A binder for this ubiquitin-like domain-containing protein from Helotiales faces a mixed chemical problem. The site spans helices and strands where arginines and acidic residues lie among leucines, so a partner has to cover greasy patches while accommodating charges of both signs. All structures and binding outcomes here are model predictions, not measurements.

Target sequence: MPIKLTRLLIKTHHMTSRKKISALTKAAGKYNVSVLLKVGSPPGIMLCEGVEGGRDGGKEEGGVKGWEGVVRRLRYKDIQLLEREEIPELALVRLGIREGDVLEIEEIKEFGRLLERDPGLFGWWRRGMGFVRD

Starting nanobody sequence: QVQLQESGGGLVQAGGSLRLSCAASGSISDILFMGWYRQAPGKEREFVAGINSAGITFYADSVKGRFTISRDNDTVYLQMNSLKPEDTAVYYCAAFVRESRGGRLALVYWGQGTQVTVSS

Modelled complex:
């Protein structure tokens, strides 16, 4: 049975609350997802990958769905789900962010430089954020 | 703190080869990734190649098949073959380092850069 893997891209106004970020970090462990956060000043960015979750997941939802539920309950300002897609492999794991782990980057340029290592992911991210200029 | 020392740049004719080295020192136990970015005059710094702590390699499309990245302990090497004038740039070593063991924040450290010039 093929395992459905999912990637989310979420944008917020900013991400400065250590309490909220701690909740997201605990949720990453609970739902066994890989998370990359752009924290601090605007914009706030959340990139999450993992098993889709669904009915057999942990806390009823499990996986990416469970983690997304935590995000929504934290009521981030100007939250927008920019992209959700099924993916063939976990790119964040390849980039060194293990399932259950969170990596935070404060500077958007360095966030982009990390993603640039995977051209497909980088392109997807830039399109989702509206940064693409061809 | 992490210090990066690059070497191996220079002038070479098109079709030639160069090998760049980047030695990391300092608090190096939490390096997630080491690699190379380059910046040509008037352009933004762009990713070239890198290797993560698990040994997985990454390449920009423009260098695939010509450049090979490798790691020996805390030194990363970039073998550059079939060089083209378009490869002319300052090459910067970069390391992405988790700020503390078990910490979540990543910091980026840069070398001072080494000039690669490819003449036709």
């Amino acid at each position: 049975m093929p395992i459905k893997l999912t990637r989310l891209l979420i944008k917020t106004h900013h991400m400065t609350s250590r309490k909220k970020i701690s909740a997201l970090t605990k949720a990453a462990g609970k739902y066994n997802v890989s998370v990359l956060l752009k924290v601090g000043s605007p914009p706030g960015i959340m990139l999450c990958e993992g098993v889709e979750g669904g009915r057999d997941g942990g806390k009823e939802e499990g996986g990416v769905k469970g983690w997304e539920g935590v995000v929504r309950r934290l009521r981030y300002k100007d939250i927008q789900l920019l992209e959700r897609e099924e993916i063939p492999e976990l790119a964040l794991v390849r980039l060194g962010i293990r399932e259950g782990d969170v990596l935070e980057i404060e500077e958007i340029k360095e966030f982009g430089r990390l993603l640039e290592r995977d051209p497909g992911l980088f392109g997807w991210w830039r399109r989702g954020m509206g940064f693409v200029r061809d | 703190q992490v210090q990066l020392q690059e070497s191996g740049g220079g002038l070479v004719q098109a079709g030639g080869s160069l090998r760049l080295s980047c030695a990391a020192s300092g608090s190096i136990s939490d390096i997630l990734f080491m690699g190379w970015y380059r910046q040509a005059p008037g352009k933004e710094r762009e990713f070239v190649a890198g290797i993560n702590s698990a040994g997985i390699t990454f390449y920009a499309d423009s260098v695939k098949g010509r450049f090979t990245i490798s790691r020996d302990n805390d030194t990363v090497y970039l073998q550059m073959n079939s060089l083209k004038p378009e490869d002319t740039a300052v090459y910067y070593c970069a390391a992405f380092v988790r700020e503390s063991r078990g910490g979540r924040l990543a910091l980026v450290y840069w070398g001072q850069g080494t000039q690669v010039t490819v003449s036709s």

Numbering is sequential along each chain and follows no antibody scheme. Each step alters the incumbent, the best design so far, and changes always refer to the binder.

At the start, the binder's CDR3 loop pairs backbone to backbone with target E104. Framework residues Y37, F47 and W110 meet the target helix bearing R113 and R117, while CDR2 rests against target R94 and L95.

Q: What does L32N, in CDR1, do?

A: The design ranks higher and becomes the incumbent. The leucine packs against target L103, whereas the asparagine finds no steady partner. That hydrophobic contact appears dispensable, though the contacts do not explain the gain.

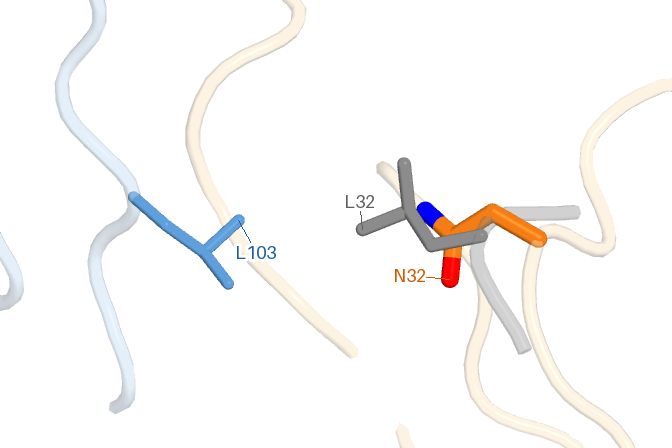
L32N beside target L103, with the old side chain gray, the new one orange and target residues blue. The close-ups each come from a single predicted structure, whose polar contacts are dashed; some don't hold up in repeat predictions, and the text doesn't count them.

Q: How does F33L in CDR1 fare together with A106N and V108H in CDR3?

A: The predicted loss is large, and the incumbent stays. Beforehand, F33 lies against target R117, A106 against target L103 and I105, and V108 against target E110. The variant cannot be placed reliably. Asparagine may suit the greasy surroundings of position 106 poorly, but no change is tested alone.

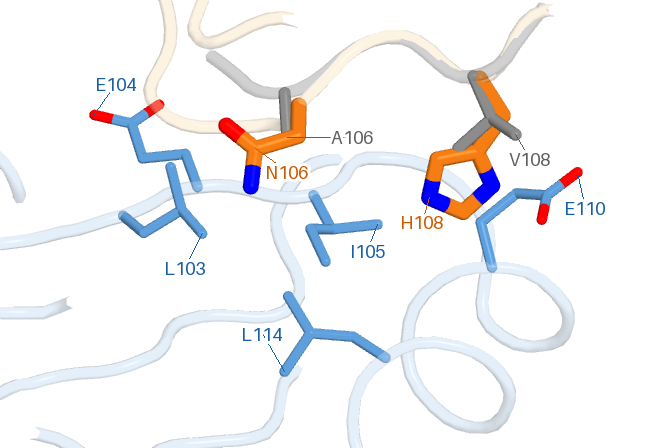
A106N and V108H, overlaid on the earlier pose, with target L103, I105 and E110.

Q: What follows from F96L, in CDR3?

A: It ranks far lower and is dropped. The phenylalanine packs against target R113, L114 and R117, while leucine only grazes target L103 and L114. A broad ring probably covers the leucine and the arginines' hydrocarbon stems in a way the smaller side chain cannot.

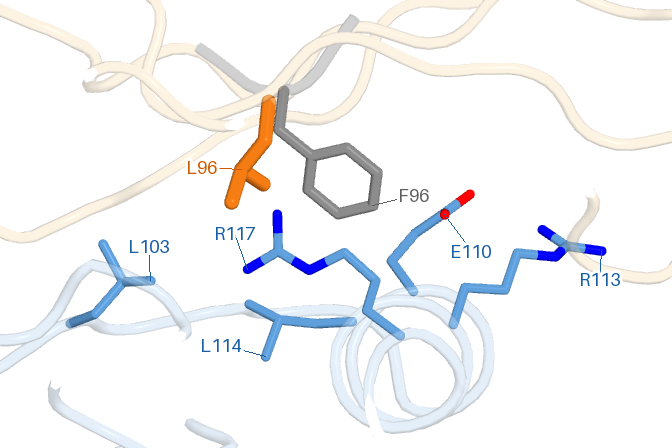
F96L with target L103, R113, L114 and R117.

Q: What about L105Y, also in CDR3?

A: The predicted effect is positive, and Y105 is carried forward. Tyrosine keeps the leucine's packing against target E104 and E106 and adds a hydrogen bond to E106. Binder R98 also gains a bond to the backbone of target G96. A ring with a polar tip plausibly suits glutamates, which offer both carbon stems and hydrogen-bond acceptors.

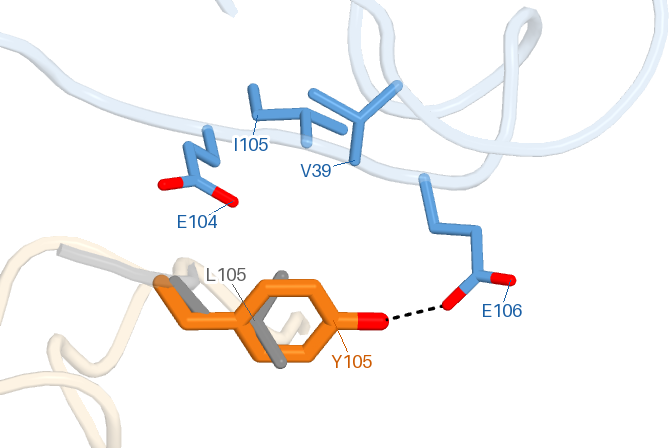
L105Y with target V39, E104 and E106.

Q: What happens with R104Y, one position earlier?

A: The design ranks far lower, so arginine stays. R104 packs against target T25 and V102 and pairs its backbone with target E104. With tyrosine, the model finds no convincing arrangement. Either residue could make the backbone bond, which suggests that arginine's flexibility or charge matters.

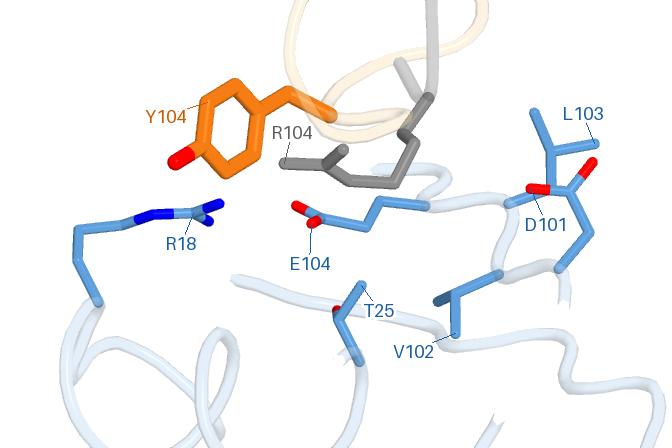
R104Y with target T25, V102 and E104.

Q: How do the CDR3 changes R98N, R101K and V108S fare together?

A: They bring a large predicted loss and are discarded. In the incumbent, R98 forms a salt bridge with target D101, binder R101 forms one with target E104, and V108 touches target E110. The variant's placement is uncertain. Shorter side chains may miss these partners, but the blame cannot be divided.

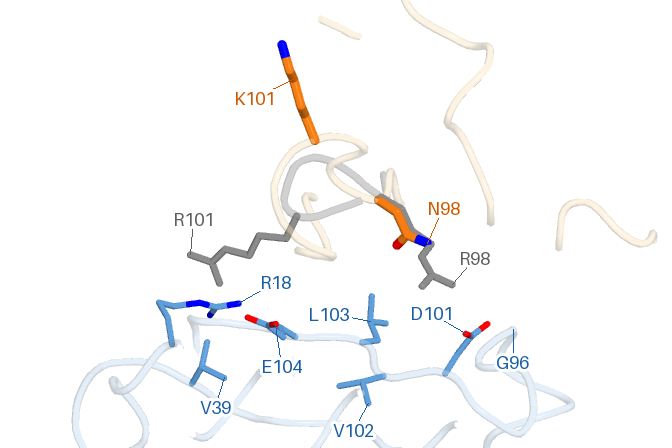
R98N and R101K with target R18, G96, D101 and E104.

Q: What comes of combining F33H, R104L and Y105W?

A: The predicted effect is strongly negative, leaving the incumbent unchanged. No dependable complex emerges. The set removes the phenylalanine on target R117, the arginine on target T25 and V102, and the hydroxyl facing target E106. Replacing R104 is a suspect given the R104Y result, but is not isolated here.

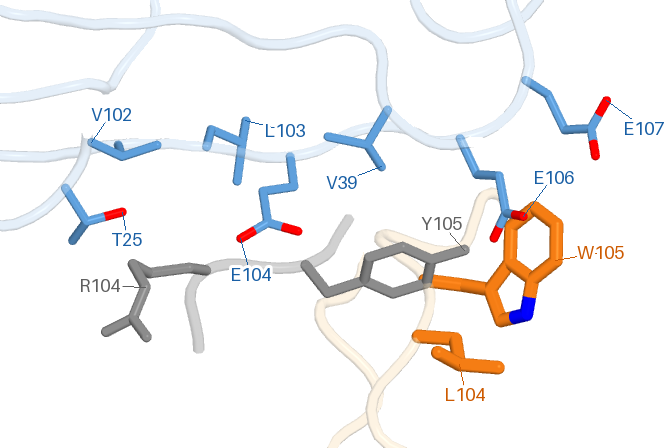
R104L and Y105W, overlaid on the earlier pose, with target T25, V102, E104 and E106.

Q: What does V108E do on its own?

A: It ranks far lower and is not kept. Valine simply packs against target E110. Glutamate gains a salt bridge with target R113 but brings its negative charge close to E110, and binder F96 loses its packing on target R113 and L114. Repulsion and disturbed packing likely outweigh the new ion pair.

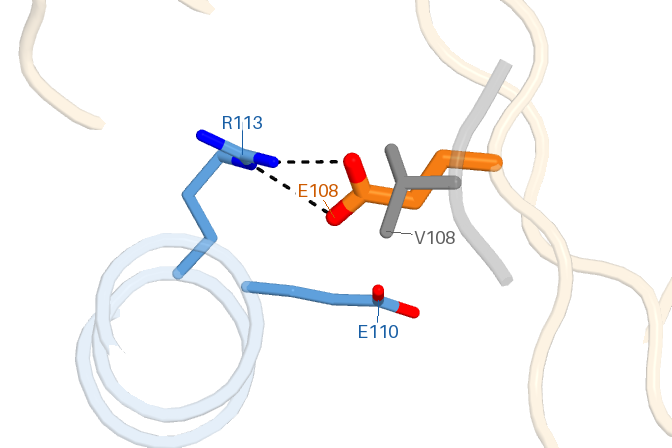
V108E with target E110 and R113.

Q: How does Y105D fare?

A: The predicted loss is large, and tyrosine remains. Its packing and hydrogen bonding give way to a complex the model cannot resolve with confidence. Aspartate is short and would put a negative charge beside target E104 and E106, both plausible liabilities.

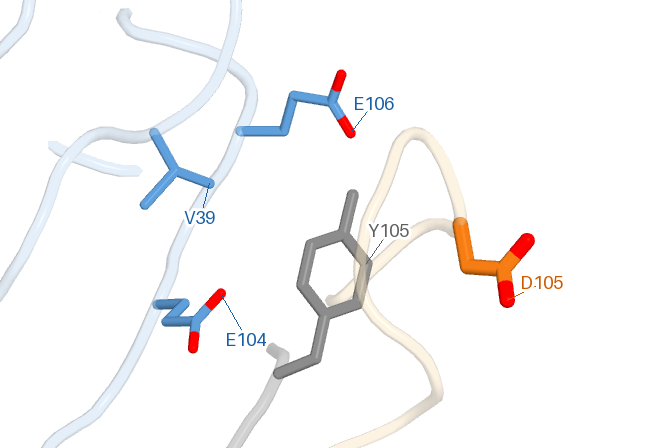
Y105D, overlaid on the earlier pose, with target V39, E104 and E106.

Q: And Y105K, with the opposite charge?

A: This ranks far below the incumbent and is set aside. Lysine only brushes target L103, E104 and E106, and binder R101 loses its salt bridge with target E104. Since both leucine and tyrosine pack here, the position seems to need surface contact more than complementary charge.

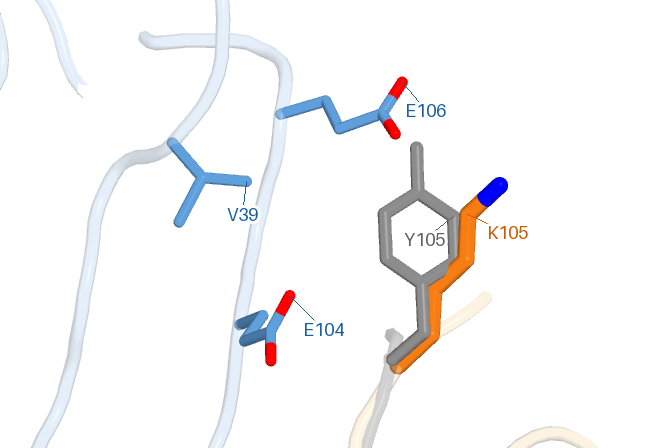
Y105K with target V39, E104 and E106.

Q: What is the effect of N52D, in CDR2?

A: The predicted effect is strongly negative, so N52 stays. Asparagine makes only slight contact with target R94 in the incumbent, yet aspartate leaves the binder without a credible placement. In the starting design, N52 hydrogen-bonds to that residue's backbone, so losing the amide donor may matter, though the present contacts explain little.

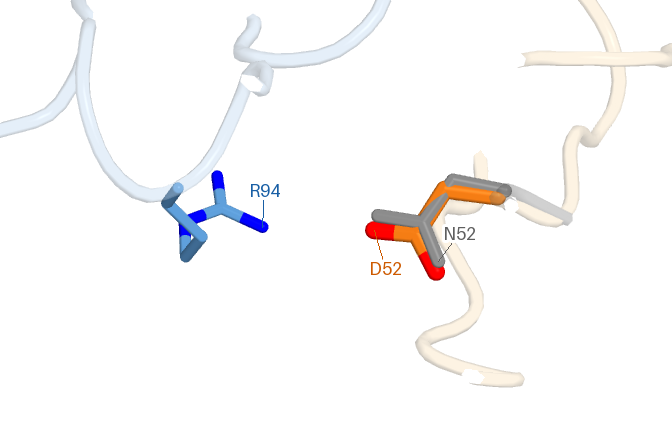
N52D, overlaid on the earlier pose, with target R94.

Q: How do F33Y, F58D and V108N perform as a set?

A: They rank far lower and are dropped. No trustworthy structure results. F33 and V108 ordinarily touch target R117 and E110, respectively, while F58 in CDR2 spans target R94, L95 and R117. Losing that ring could cost more packing than an acid recovers near the arginines, but the three effects are entangled.

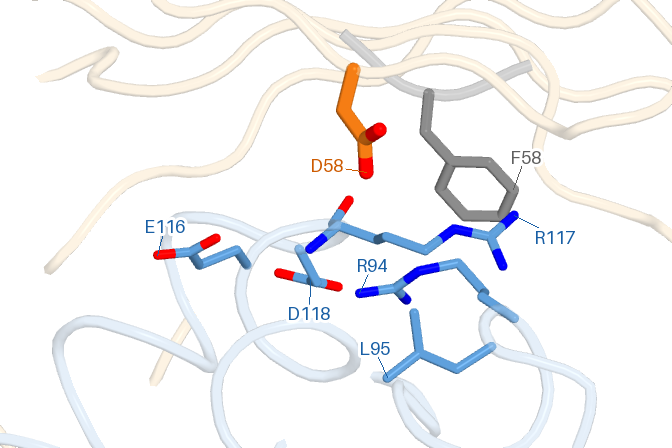
F58D with target R94, L95 and R117.

Q: What results from F33N, R98I and A106L together?

A: There is a predicted gain, and all three join the incumbent. N33 trades packing on target R117 for a hydrogen bond to the backbone of target L95. I98 keeps contact with target L103 but gives up the salt bridge to target D101 and the bond to target G96. L106 retains alanine's backbone pairing and its packing on target L103 and I105, and also reaches target L114.

Binder M34 and R45 gain backbone hydrogen bonds to target R117 and R113, respectively. Fuller coverage of the hydrophobic patch may help, though no single change can take the credit.

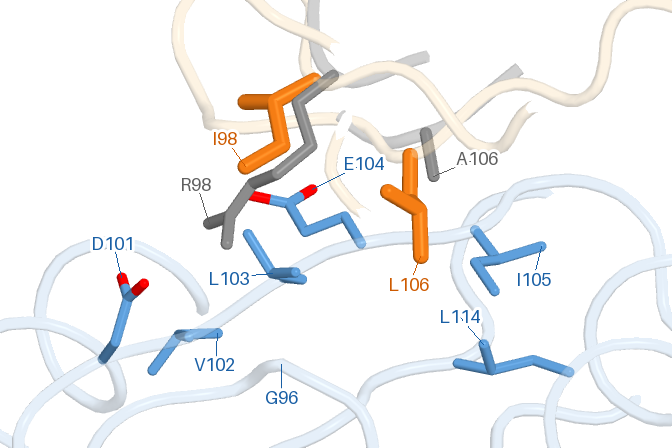
A106L and R98I with target D101, L103, I105 and L114.

Q: What do Y59Q in CDR2 and G102E and R104V in CDR3 do?

A: The set produces a large predicted loss and is rejected. In the incumbent, Y59 skims target P119, the backbone of G102 bonds to target R18, and R104 now forms a salt bridge with target D101. The variant's position is unresolved. Losing either that bridge or glycine's backbone freedom could unsettle the loop.

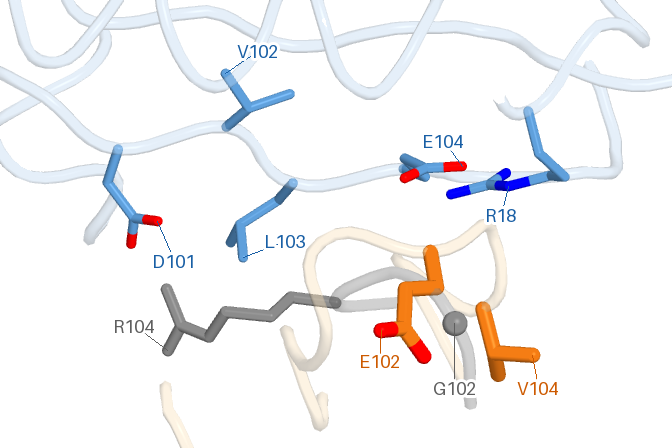
R104V and G102E, overlaid on the earlier pose, with target R18, D101 and E104.

Q: How does the combination of F58Y, Y105F and V108R fare?

A: It ranks far lower, and the incumbent holds. Y58 adds hydrogen bonds to the backbone of target R94 and L95. F105 keeps its packing but lacks the bond that tyrosine now makes to target R18. R108 forms a salt bridge with target E110 while approaching the like charge of target R113. Binder M34 and R45 lose their backbone bonds to that helix. These costs may outweigh the additions, though none is isolated.

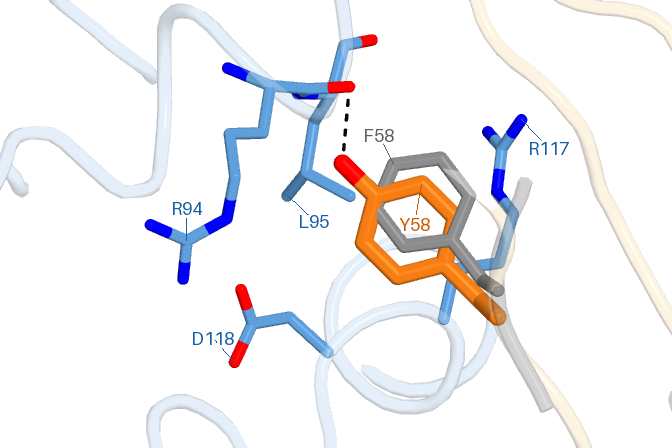
F58Y with target R94, L95, R117 and D118.

Q: What happens with N52S, R101E and R104L?

A: The predicted effect is strongly negative, and none is kept. In the incumbent, N52 bonds to the backbone of target R94, while binder R101 and R104 form salt bridges with target E106 and D101, respectively. The variant cannot be positioned reliably. Removing both positive charges and adding an acid plausibly mismatches this acidic stretch, though N52S may contribute.

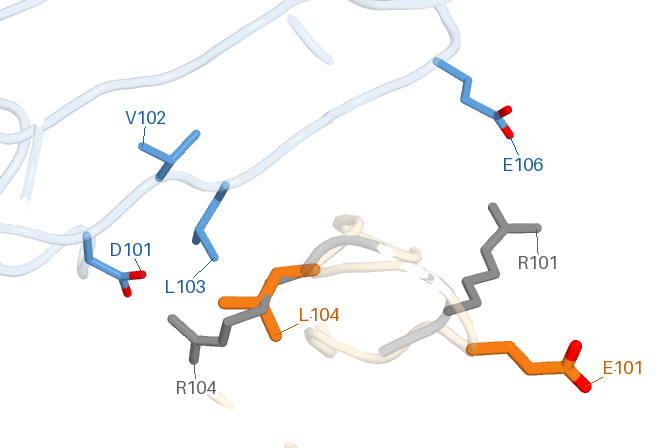
R104L and R101E, overlaid on the earlier pose, with target D101, L103 and E106.

The best design overall carries L32N, F33N, R98I, L105Y and A106L. It ranks far higher than the start, and its interface is predicted with confidence.

Final sequence: QVQLQESGGGLVQAGGSLRLSCAASGSISDINNMGWYRQAPGKEREFVAGINSAGITFYADSVKGRFTISRDNDTVYLQMNSLKPEDTAVYYCAAFVIESRGGRYLLVYWGQGTQVTVSS

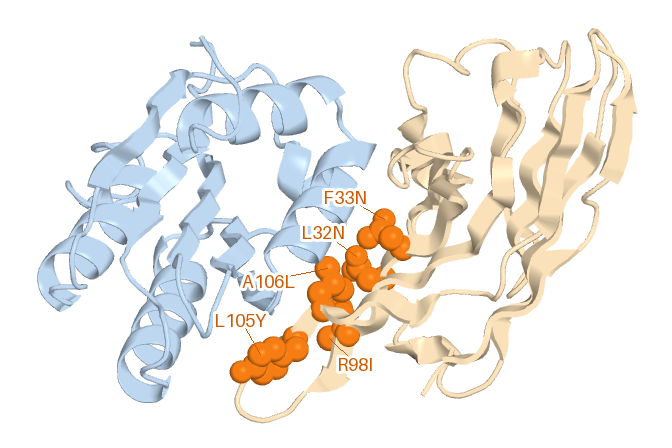
The whole final complex, with the target pale blue, the binder pale orange and side chains that differ from the start as orange spheres.

The predictions favor a binder whose CDR3 pairs with the backbone of target E104 through positions 104 and 106. Single changes support arginine at 104, tyrosine at 105 against the target's glutamates, phenylalanine at 96 against its helix, and asparagine at 32 and 52. With less certainty, the predictions favor aliphatic side chains at 98 and 106 over target L103, asparagine at 33, an aromatic ring at 58 and arginine at 101. Framework residues Y37, R45, F47 and W110 complete the modelled contact with the helix.

The predictions disfavor a leucine in place of the ring at 96, replacing R104, either charge at 105 and an acid at 52. At 108, between target E110 and R113, neutral valine remains the best-supported choice, since either charge meets a repelling neighbor as well as a partner.